User: Here is the target, a DUF4189 domain-containing protein from Oxalicibacterium faecigallinarum: MTPAHRIALSLAFITPPAFAGNYATCILDKAPGTPYNAAANAVHQYCIAQYPDGYSAVVHGSGGSWLSASYKSGAECIQKKTVDTPSQRAVIMIGVACRRLYDGQSQ

This is the starting nanobody: QVQLVESGGGLVQPGGSLRLSCVDSRSVDDDDIHNWYRQAPGKERELVAALVGDEFTYYADSVKGRFTISRDNAKNTVYLQMRDLKPEDTAVYYCNLQNIFSTDPGPWGQGTQVTVSS

Backbone model:
């Protein structure tokens, strides 16, 4: 009955996030709280490396993955995910991801 | 080689209005971002407004409620409607089209000068 069991399992599960996610869900996971635009650029580079198809693979209004919160609209998503996010670029990135995932096409 | 061209700048009194135009003949994609930036003398260029596709808009706090970004798809033109102009709005204004995957908004054109002065 040792705590060693917890440590071994935690370290073994740094896996690529290729399942159930997409570029938009990656942005919503990584971009909130980003303090400046250079850090926002790094978030984009991380997410596009994991999901190279970008928004081409993200269906309008499809919602998040099974791991992410559900929102009633893009507007609700934006309100919740942009809290304490000083980077203007990060706010725009979140806005696009929220709209794509939680709003239908306007045209 | 696409070149975005800004127009509509000028000299205006405080409290006045101007509408800037940016002609872009390419098709609008939901992933495309039309930006307006401005640069005052001796200052760094700053994002003023952004339009993503046809609907999502962002505004810097300093212009929120006074400026409106829009697009006329029939004319392939993005507008920045500026109302209640203040001396602090004096700058060269630049538009650009940025793919959402690009983090670098340059290269920049010549811009259009807006001067707010009595």
């Amino acid at each position: 009955m040792t705590p060693a069991h917890r440590i071994a399992l935690s370290l073994a599960f740094i896996t690529p996030p290729a399942f159930a996610g997409n570029y938009a869900t990656c942005i919503l996971d990584k971009a909130p709280g980003t303090p400046y635009n250079a850090a926002a650029n790094a978030v984009h580079q991380y997410c596009i490396a994991q999901y190279p198809d970008g928004y081409s693979a993200v269906v309008h209004g499809s919602g998040g993955s099974w791991l992410s919160a559900s929102y009633k609209s893009g507007a609700e998503c934006i309100q919740k995910k942009t809290v304490d996010t000083p980077s203007q670029r990060a706010v725009i990135m979140i806005g696009v991801a929220c709209r794509r995932l939680y709003d239908g096409q306007s045209q | 080689q696409v070149q975005l061209v800004e127009s509509g700048g000028g000299l205006v009194q405080p409290g006045g209005s101007l509408r800037l135009s940016c002609v872009d003949s390419r098709s609008v994609d939901d992933d495309d971002i039309h930006n307006w930036y401005r640069q005052a003398p001796g200052k760094e260029r700053e994002l003023v407004a952004a339009l993503v596709g046809d609907e999502f808009t962002y505004y810097a706090d300093s212009v929120k409620g006074r400026f409106t970004i829009s697009r006329d798809n029939a004319k392939n033109t993005v507008y920045l409607q500026m109302r209640d102009l203040k001396p602090e709005d004096t700058a060269v204004y630049y538009c650009n089209l940025q793919n959402i995957f690009s983090t670098d908004p340059g290269p920049w054109g010549q811009g259009t000068q807006v001067t707010v002065s009595s």

How does it sit?

Expert: All structures and outcomes here are computed, with no experimental confirmation. Numbering is sequential along each chain, not by an antibody scheme.

In CDR1, Asp30 hydrogen-bonds to target His60 and Asp31 pairs with target Arg100. In CDR2, Val52, Phe56 and Tyr58 cover the target's helical stretch from Gln88 to Arg99. In CDR3, Ile100 touches target Tyr55 and Val96, while Phe101 nestles among target Tyr23, His44, Ile48, Gly54 and Tyr55.

User: For the first round, would ordering p.Val52His, p.Tyr58Thr and p.Thr103Ser give me a better binder?

Expert: No, a worse one is predicted, with no reliable pose. Val52 meets target Val96, Tyr58 spans target Gln88, Val91 and Ile92, and Thr103 touches target Asn41 and His44. More polar or smaller replacements may cover these less well. The start remains the working design.

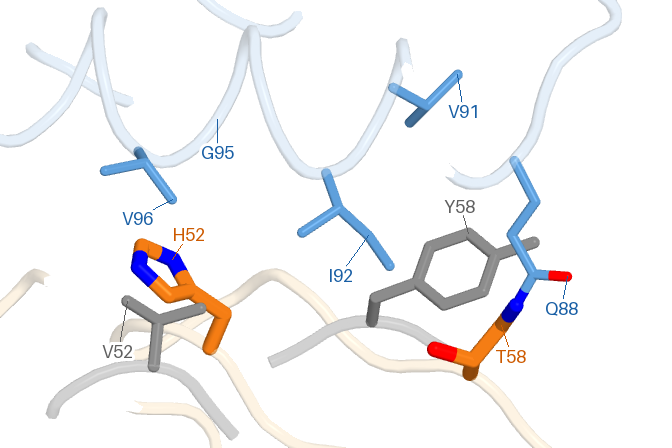
Changes p.Tyr58Thr and p.Val52His near target Gln88, Ile92 and Val96, with old side chains gray, new ones orange and target residues blue. In every panel, a dashed line is a polar contact in that particular model; the text follows the consensus of the predictions, so the two can differ.

User: Can I order p.Ile100Thr, p.Phe101Leu and p.Thr103Ser without worrying about losing binding?

Expert: No, predicted binding drops, and the placement is uncertain. All three CDR3 side chains shrink, plausibly leaving less to press against target Tyr55, Val96 and His44.

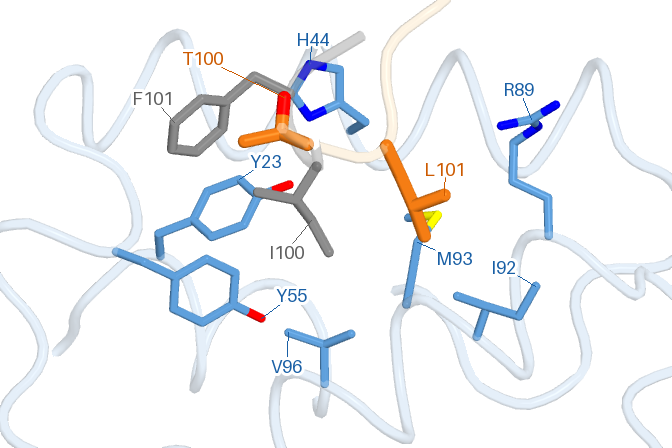
Changes p.Phe101Leu and p.Ile100Thr, overlaid on the earlier pose, near target Tyr23, His44, Tyr55 and Val96.

User: Do p.Ile100Leu, p.Phe101Glu and p.Ser102Pro damage the interface?

Expert: Yes, modelled binding suffers, and no trustworthy pose emerges. Glutamate puts a charge where Phe101 has largely nonpolar neighbours, and proline constrains the loop near target Arg89. Either could be responsible.

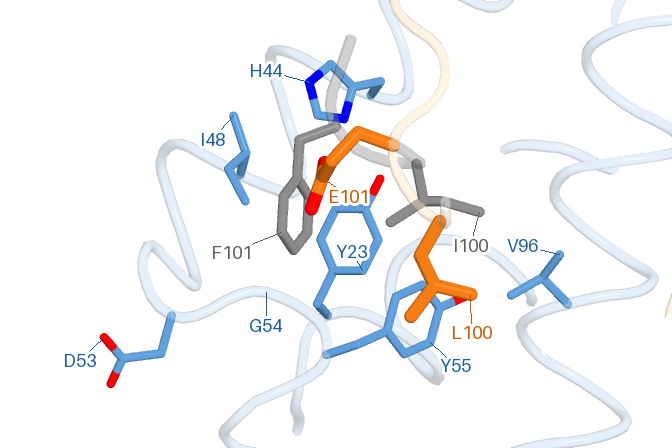
Changes p.Phe101Glu and p.Ile100Leu near target Tyr23, His44, Ile48 and Tyr55.

User: Are p.Val52Ile, p.Asp54Asn and p.Thr103Ser a gain in affinity?

Expert: No, they reduce predicted affinity and leave the pose unresolved. Isoleucine adds bulk beside target Val96, serine removes a methyl near target His44, and binder Asp54 has no consistent partner to lose. The contacts do not explain why such mild changes hurt.

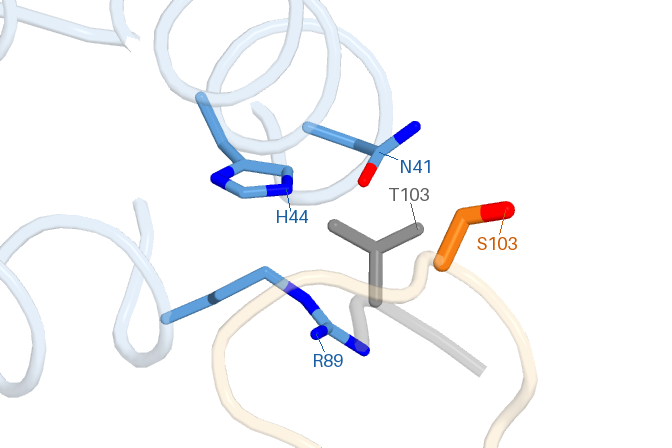
Change p.Thr103Ser near target Asn41, His44 and Arg89.

User: Should p.Asp30Thr, p.Ile100Leu and p.Ser102Asp be considered a downgrade?

Expert: No, a large predicted upgrade, and this becomes the working design. Thr30 trades the bond to target His60 for a backbone hydrogen bond with target Arg100. Leu100 still touches target Tyr55 and Val96 and adds a backbone bond with target Arg89. Asp102, like the serine, only grazes that arginine, though its charge may suit it.

Binder Glu55 shifts its salt bridge from target Arg99 to Arg100, gaining a backbone bond with Arg99, while Phe101 loses target Ile48 and Gly54. No single change can be credited.

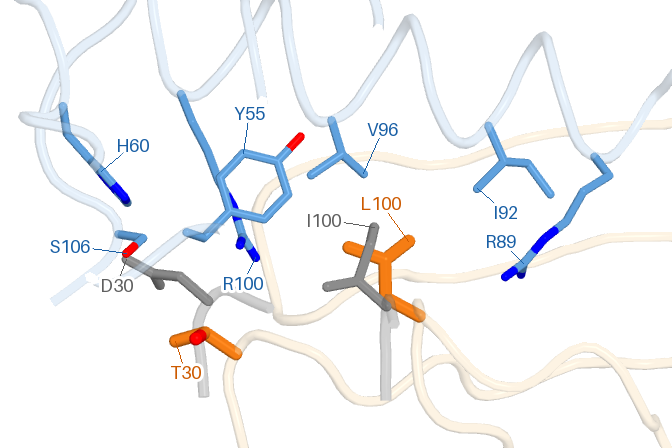
Changes p.Ile100Leu and p.Asp30Thr near target Tyr55, His60, Arg89, Val96 and Arg100.

User: Evaluate p.Thr30Phe, p.Leu100Tyr and p.Phe101Tyr against the working design.

Expert: They are predicted to underperform it badly. Phe30 exchanges the bond with target Arg100 for packing around target His60 and Arg99. Tyr100 additionally reaches target Tyr23 and Met93, while Tyr101 loses target Tyr23 but bonds to the backbone of target Tyr55. Binder Glu55 loses its salt bridge. The added bulk may disturb the polar contacts around target Arg100.

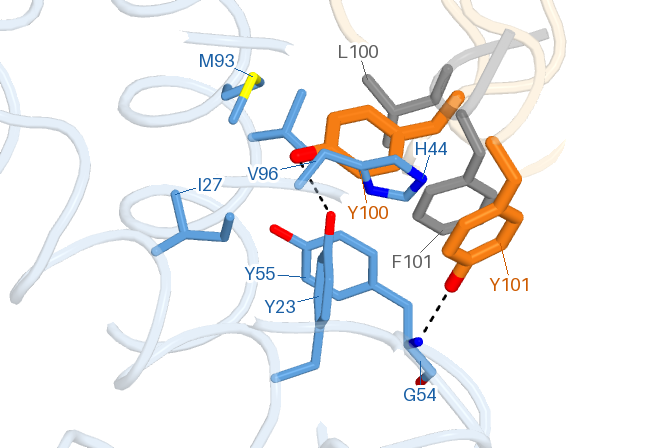
Changes p.Leu100Tyr and p.Phe101Tyr near target Tyr23, His44, Tyr55 and Met93.

User: Would ordering p.Phe56Asn, p.Tyr58Ser and p.Leu100Asp get me a better binder?

Expert: No, a much worse one is expected, with no dependable pose. Phe56 covers target Ile78, Ile92, Gly95 and Val96, with Tyr58 and Leu100 on adjoining nonpolar surface. Small polar or charged groups probably cannot replace that cover.

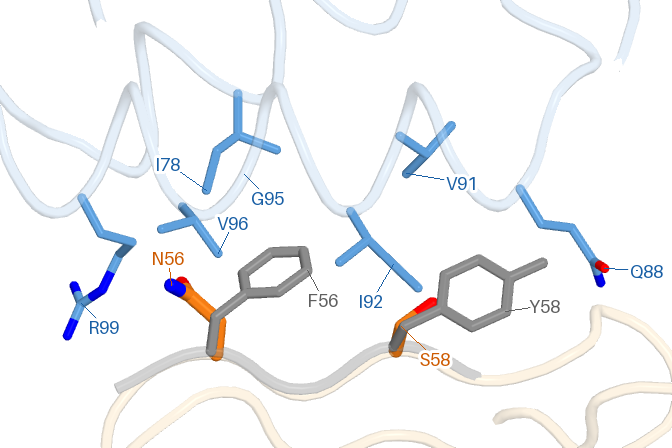
Changes p.Phe56Asn and p.Tyr58Ser, overlaid on the earlier pose, near target Ile78, Gln88, Val91 and Ile92.

User: Can I order p.Thr30Asn, p.Asp54Leu and p.Phe101Val without risking binding?

Expert: No, computed binding falls sharply, and the docking is uncertain. Thr30 bonds through backbone to target Arg100, and Asp54 only brushes target Ser106. Valine may be too short to reach Phe101's partners, though this round does not isolate it.

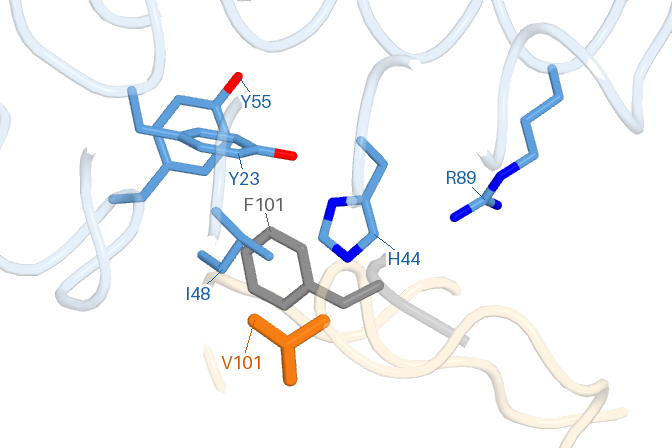
Change p.Phe101Val near target Tyr23, His44, Ile48 and Tyr55.

User: Does p.Phe101Lys alone damage the interface?

Expert: Yes, predicted binding suffers. Lysine makes a backbone hydrogen bond with target His44 but gives up the ring's packing on target Tyr23, His44 and Tyr55. The backbone bonds from Thr30 to target Arg100 and Leu100 to target Arg89 also vanish. This suggests the ring helps seat the whole binder.

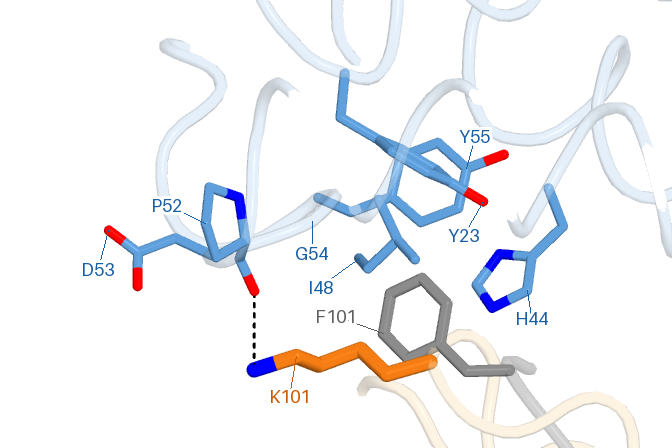
Change p.Phe101Lys near target Tyr23, His44, Ile48 and Tyr55.

User: Is p.Phe101Tyr by itself a gain-of-affinity substitution?

Expert: Yes, predicted affinity improves, and it joins the working design. Tyrosine keeps phenylalanine's partners, recovers target Ile48 and makes a backbone bond with target His44. Its hydroxyl also bonds to the backbone of target Tyr55, probably anchoring the ring. The sixth round's loss therefore seems to stem from the accompanying changes.

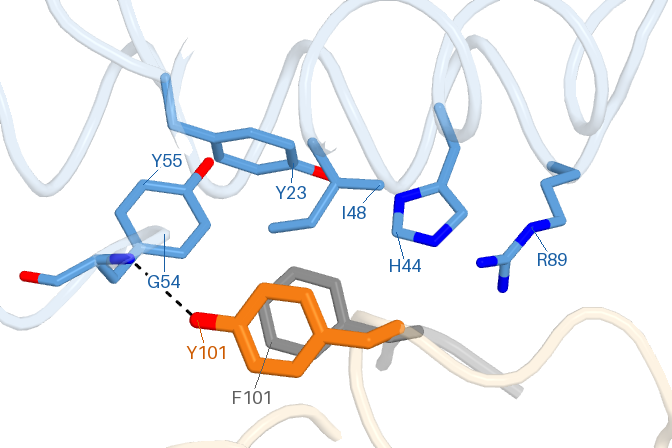
Change p.Phe101Tyr near target Tyr23, His44, Ile48 and Tyr55.

User: Are p.Asp31Glu, p.Phe56Tyr and p.Leu100Asn a downgrade?

Expert: Yes, a steep predicted downgrade, without a credible pose. Glutamate lengthens the acid paired with target Arg100, tyrosine brings a hydroxyl to the nonpolar patch around target Ile78 and Ile92, and asparagine puts an amide by target Val96. Any might fit poorly.

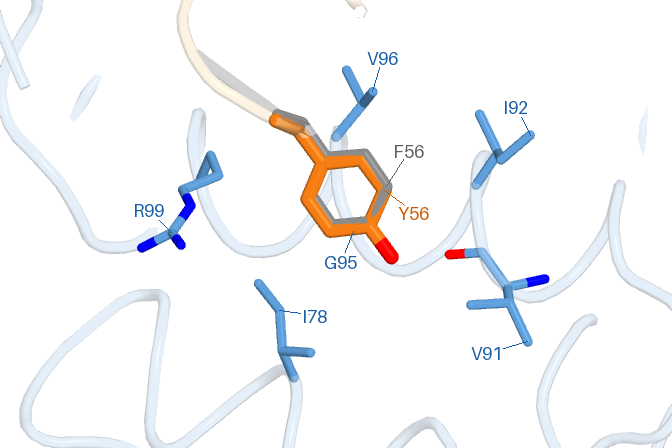
Change p.Phe56Tyr, overlaid on the earlier pose, near target Ile78, Ile92, Gly95 and Val96.

User: How do p.Tyr58Phe, p.Leu100Phe and p.Tyr101Phe compare with the working design?

Expert: They fall far short in the prediction, and their placement is unclear. Two hydroxyls disappear, Tyr58's by target Gln88 and Tyr101's by target Tyr55. Earlier designs dock with Phe101, so I suspect the lost Tyr58 hydroxyl or crowding at binder position 100.

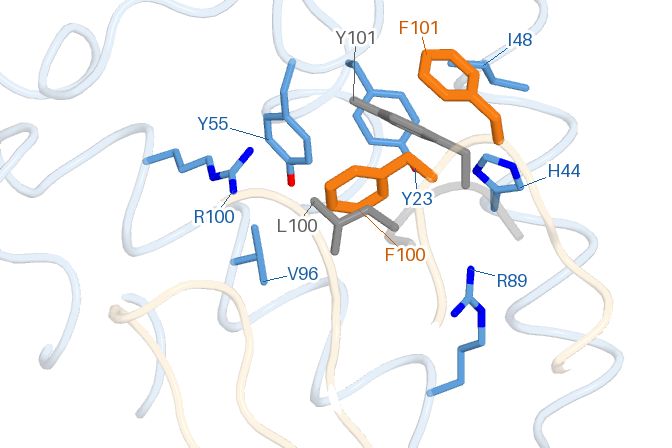
Changes p.Tyr101Phe and p.Leu100Phe, overlaid on the earlier pose, near target Tyr23, His44, Tyr55 and Val96.

User: Would I get a better binder by ordering p.Tyr58Gln, p.Tyr101Leu and p.Thr103Glu?

Expert: No, a far worse one is predicted, with no settled pose. Both tyrosines combine packing with hydrogen bonding, around target Gln88 and Tyr55 respectively, and neither replacement is likely to do both as well. Glutamate also adds charge beside target Asn41.

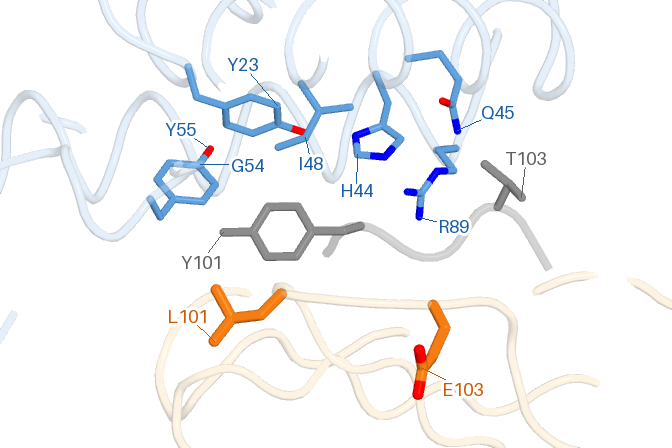
Changes p.Tyr101Leu and p.Thr103Glu, overlaid on the earlier pose, near target Tyr23, His44, Gln45 and Tyr55.

User: Can I order p.Thr30Asp, p.Asn99His and p.Leu100Ile without losing binding?

Expert: Yes, predicted binding holds about steady, so the working design stays. Asp30 keeps the backbone bond with target Arg100, while His99 drops asparagine's faint contact with target Arg89. Ile100 retains target Tyr55 but loses target Val96 and Arg89, and Phe56 also leaves that valine. The contacts do not show what offsets these losses.

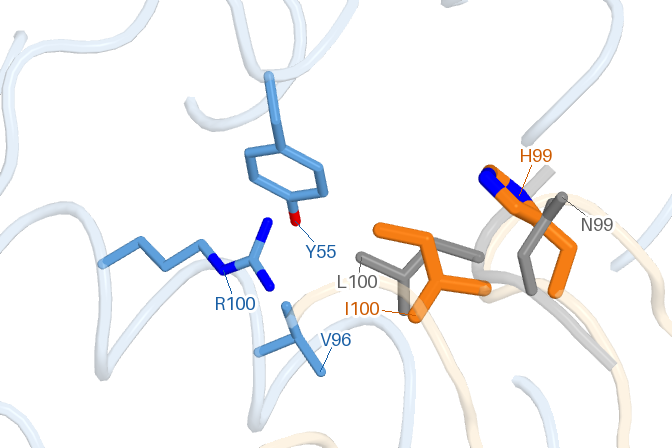
Changes p.Leu100Ile and p.Asn99His near target Tyr55, Val96 and Arg100.

User: Do p.Thr30Asp, p.Asp32Tyr and p.Asn99His harm the interface?

Expert: No, modelled binding benefits, and all three enter the working design. Asp30 preserves the bond with target Arg100, His99 skims target Arg89 as asparagine does, and neither residue at binder position 32 has a steady partner. Phe56 swaps target Val96 for Val91. These contacts explain little. Compared with the previous round, the advantage comes from adding Tyr32, keeping Leu100, or both.

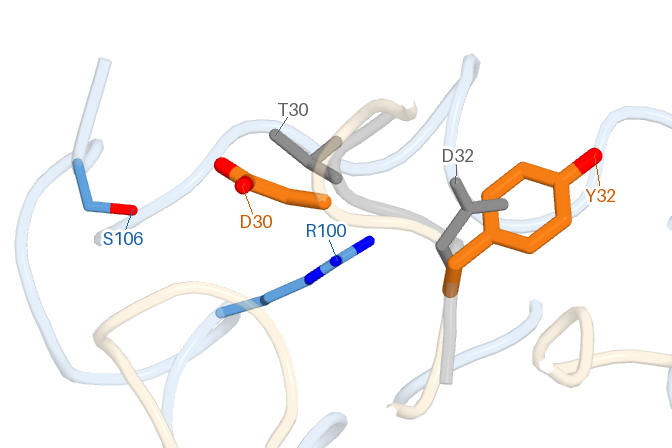
Changes p.Thr30Asp and p.Asp32Tyr near target Arg100 and Ser106.

User: Do p.Asp30Leu, p.Val52Asp and p.Leu100Met raise affinity?

Expert: No, predicted affinity drops greatly, with no reliable pose. Leucine removes an acid near target Arg100, aspartate puts a charge against target Val96, and methionine is more flexible than the leucine beside target Tyr55. The charge on nonpolar surface is a plausible, unproven cause.

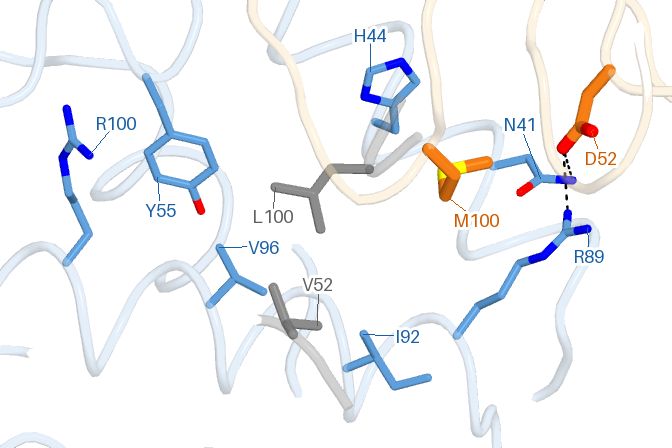
Changes p.Leu100Met and p.Val52Asp near target Tyr55, Ile92, Val96 and Arg100.

User: That is the last round. Which design comes out best?

Expert: The fifteenth round's: QVQLVESGGGLVQPGGSLRLSCVDSRSVDDDYIHNWYRQAPGKERELVAALVGDEFTYYADSVKGRFTISRDNAKNTVYLQMRDLKPEDTAVYYCNLQHLYDTDPGPWGQGTQVTVSS

It carries p.Asp32Tyr, p.Asn99His, p.Ile100Leu, p.Phe101Tyr and p.Ser102Asp, with Asp30 restored. Its interface is confidently modelled, and its predicted binding is far better than the start's.

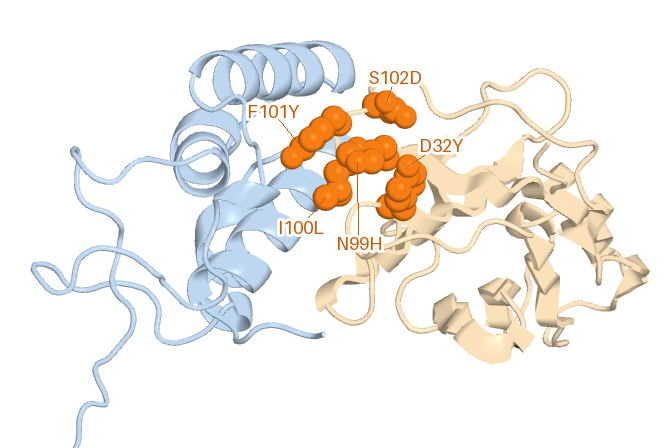
The final complex, with the target pale blue, the binder pale orange and side chains that differ from the start as orange spheres.

User: What does this target want from a binder?

Expert: The predictions favor an aromatic ring at binder position 101, among target Tyr23, His44 and Ile48. In single changes, tyrosine beats phenylalanine and lysine does worse.

The remaining advice rests on contacts and combined changes. The predictions favor leucine, or perhaps isoleucine, at binder position 100 beside target Tyr55 and Val96, with Val52, Phe56 and Tyr58 covering the helical face and Tyr58 bonding to target Gln88. They favor the binder's acidic Asp31 and Glu55 facing target Arg100, aspartate or threonine at binder position 30, and backbone bonds from Leu100 and Asp102 to target Arg89.

They disfavor losing the rings at binder positions 56, 58 and 101, putting polar or charged groups on the nonpolar patch, and placing aromatic bulk at binder position 100.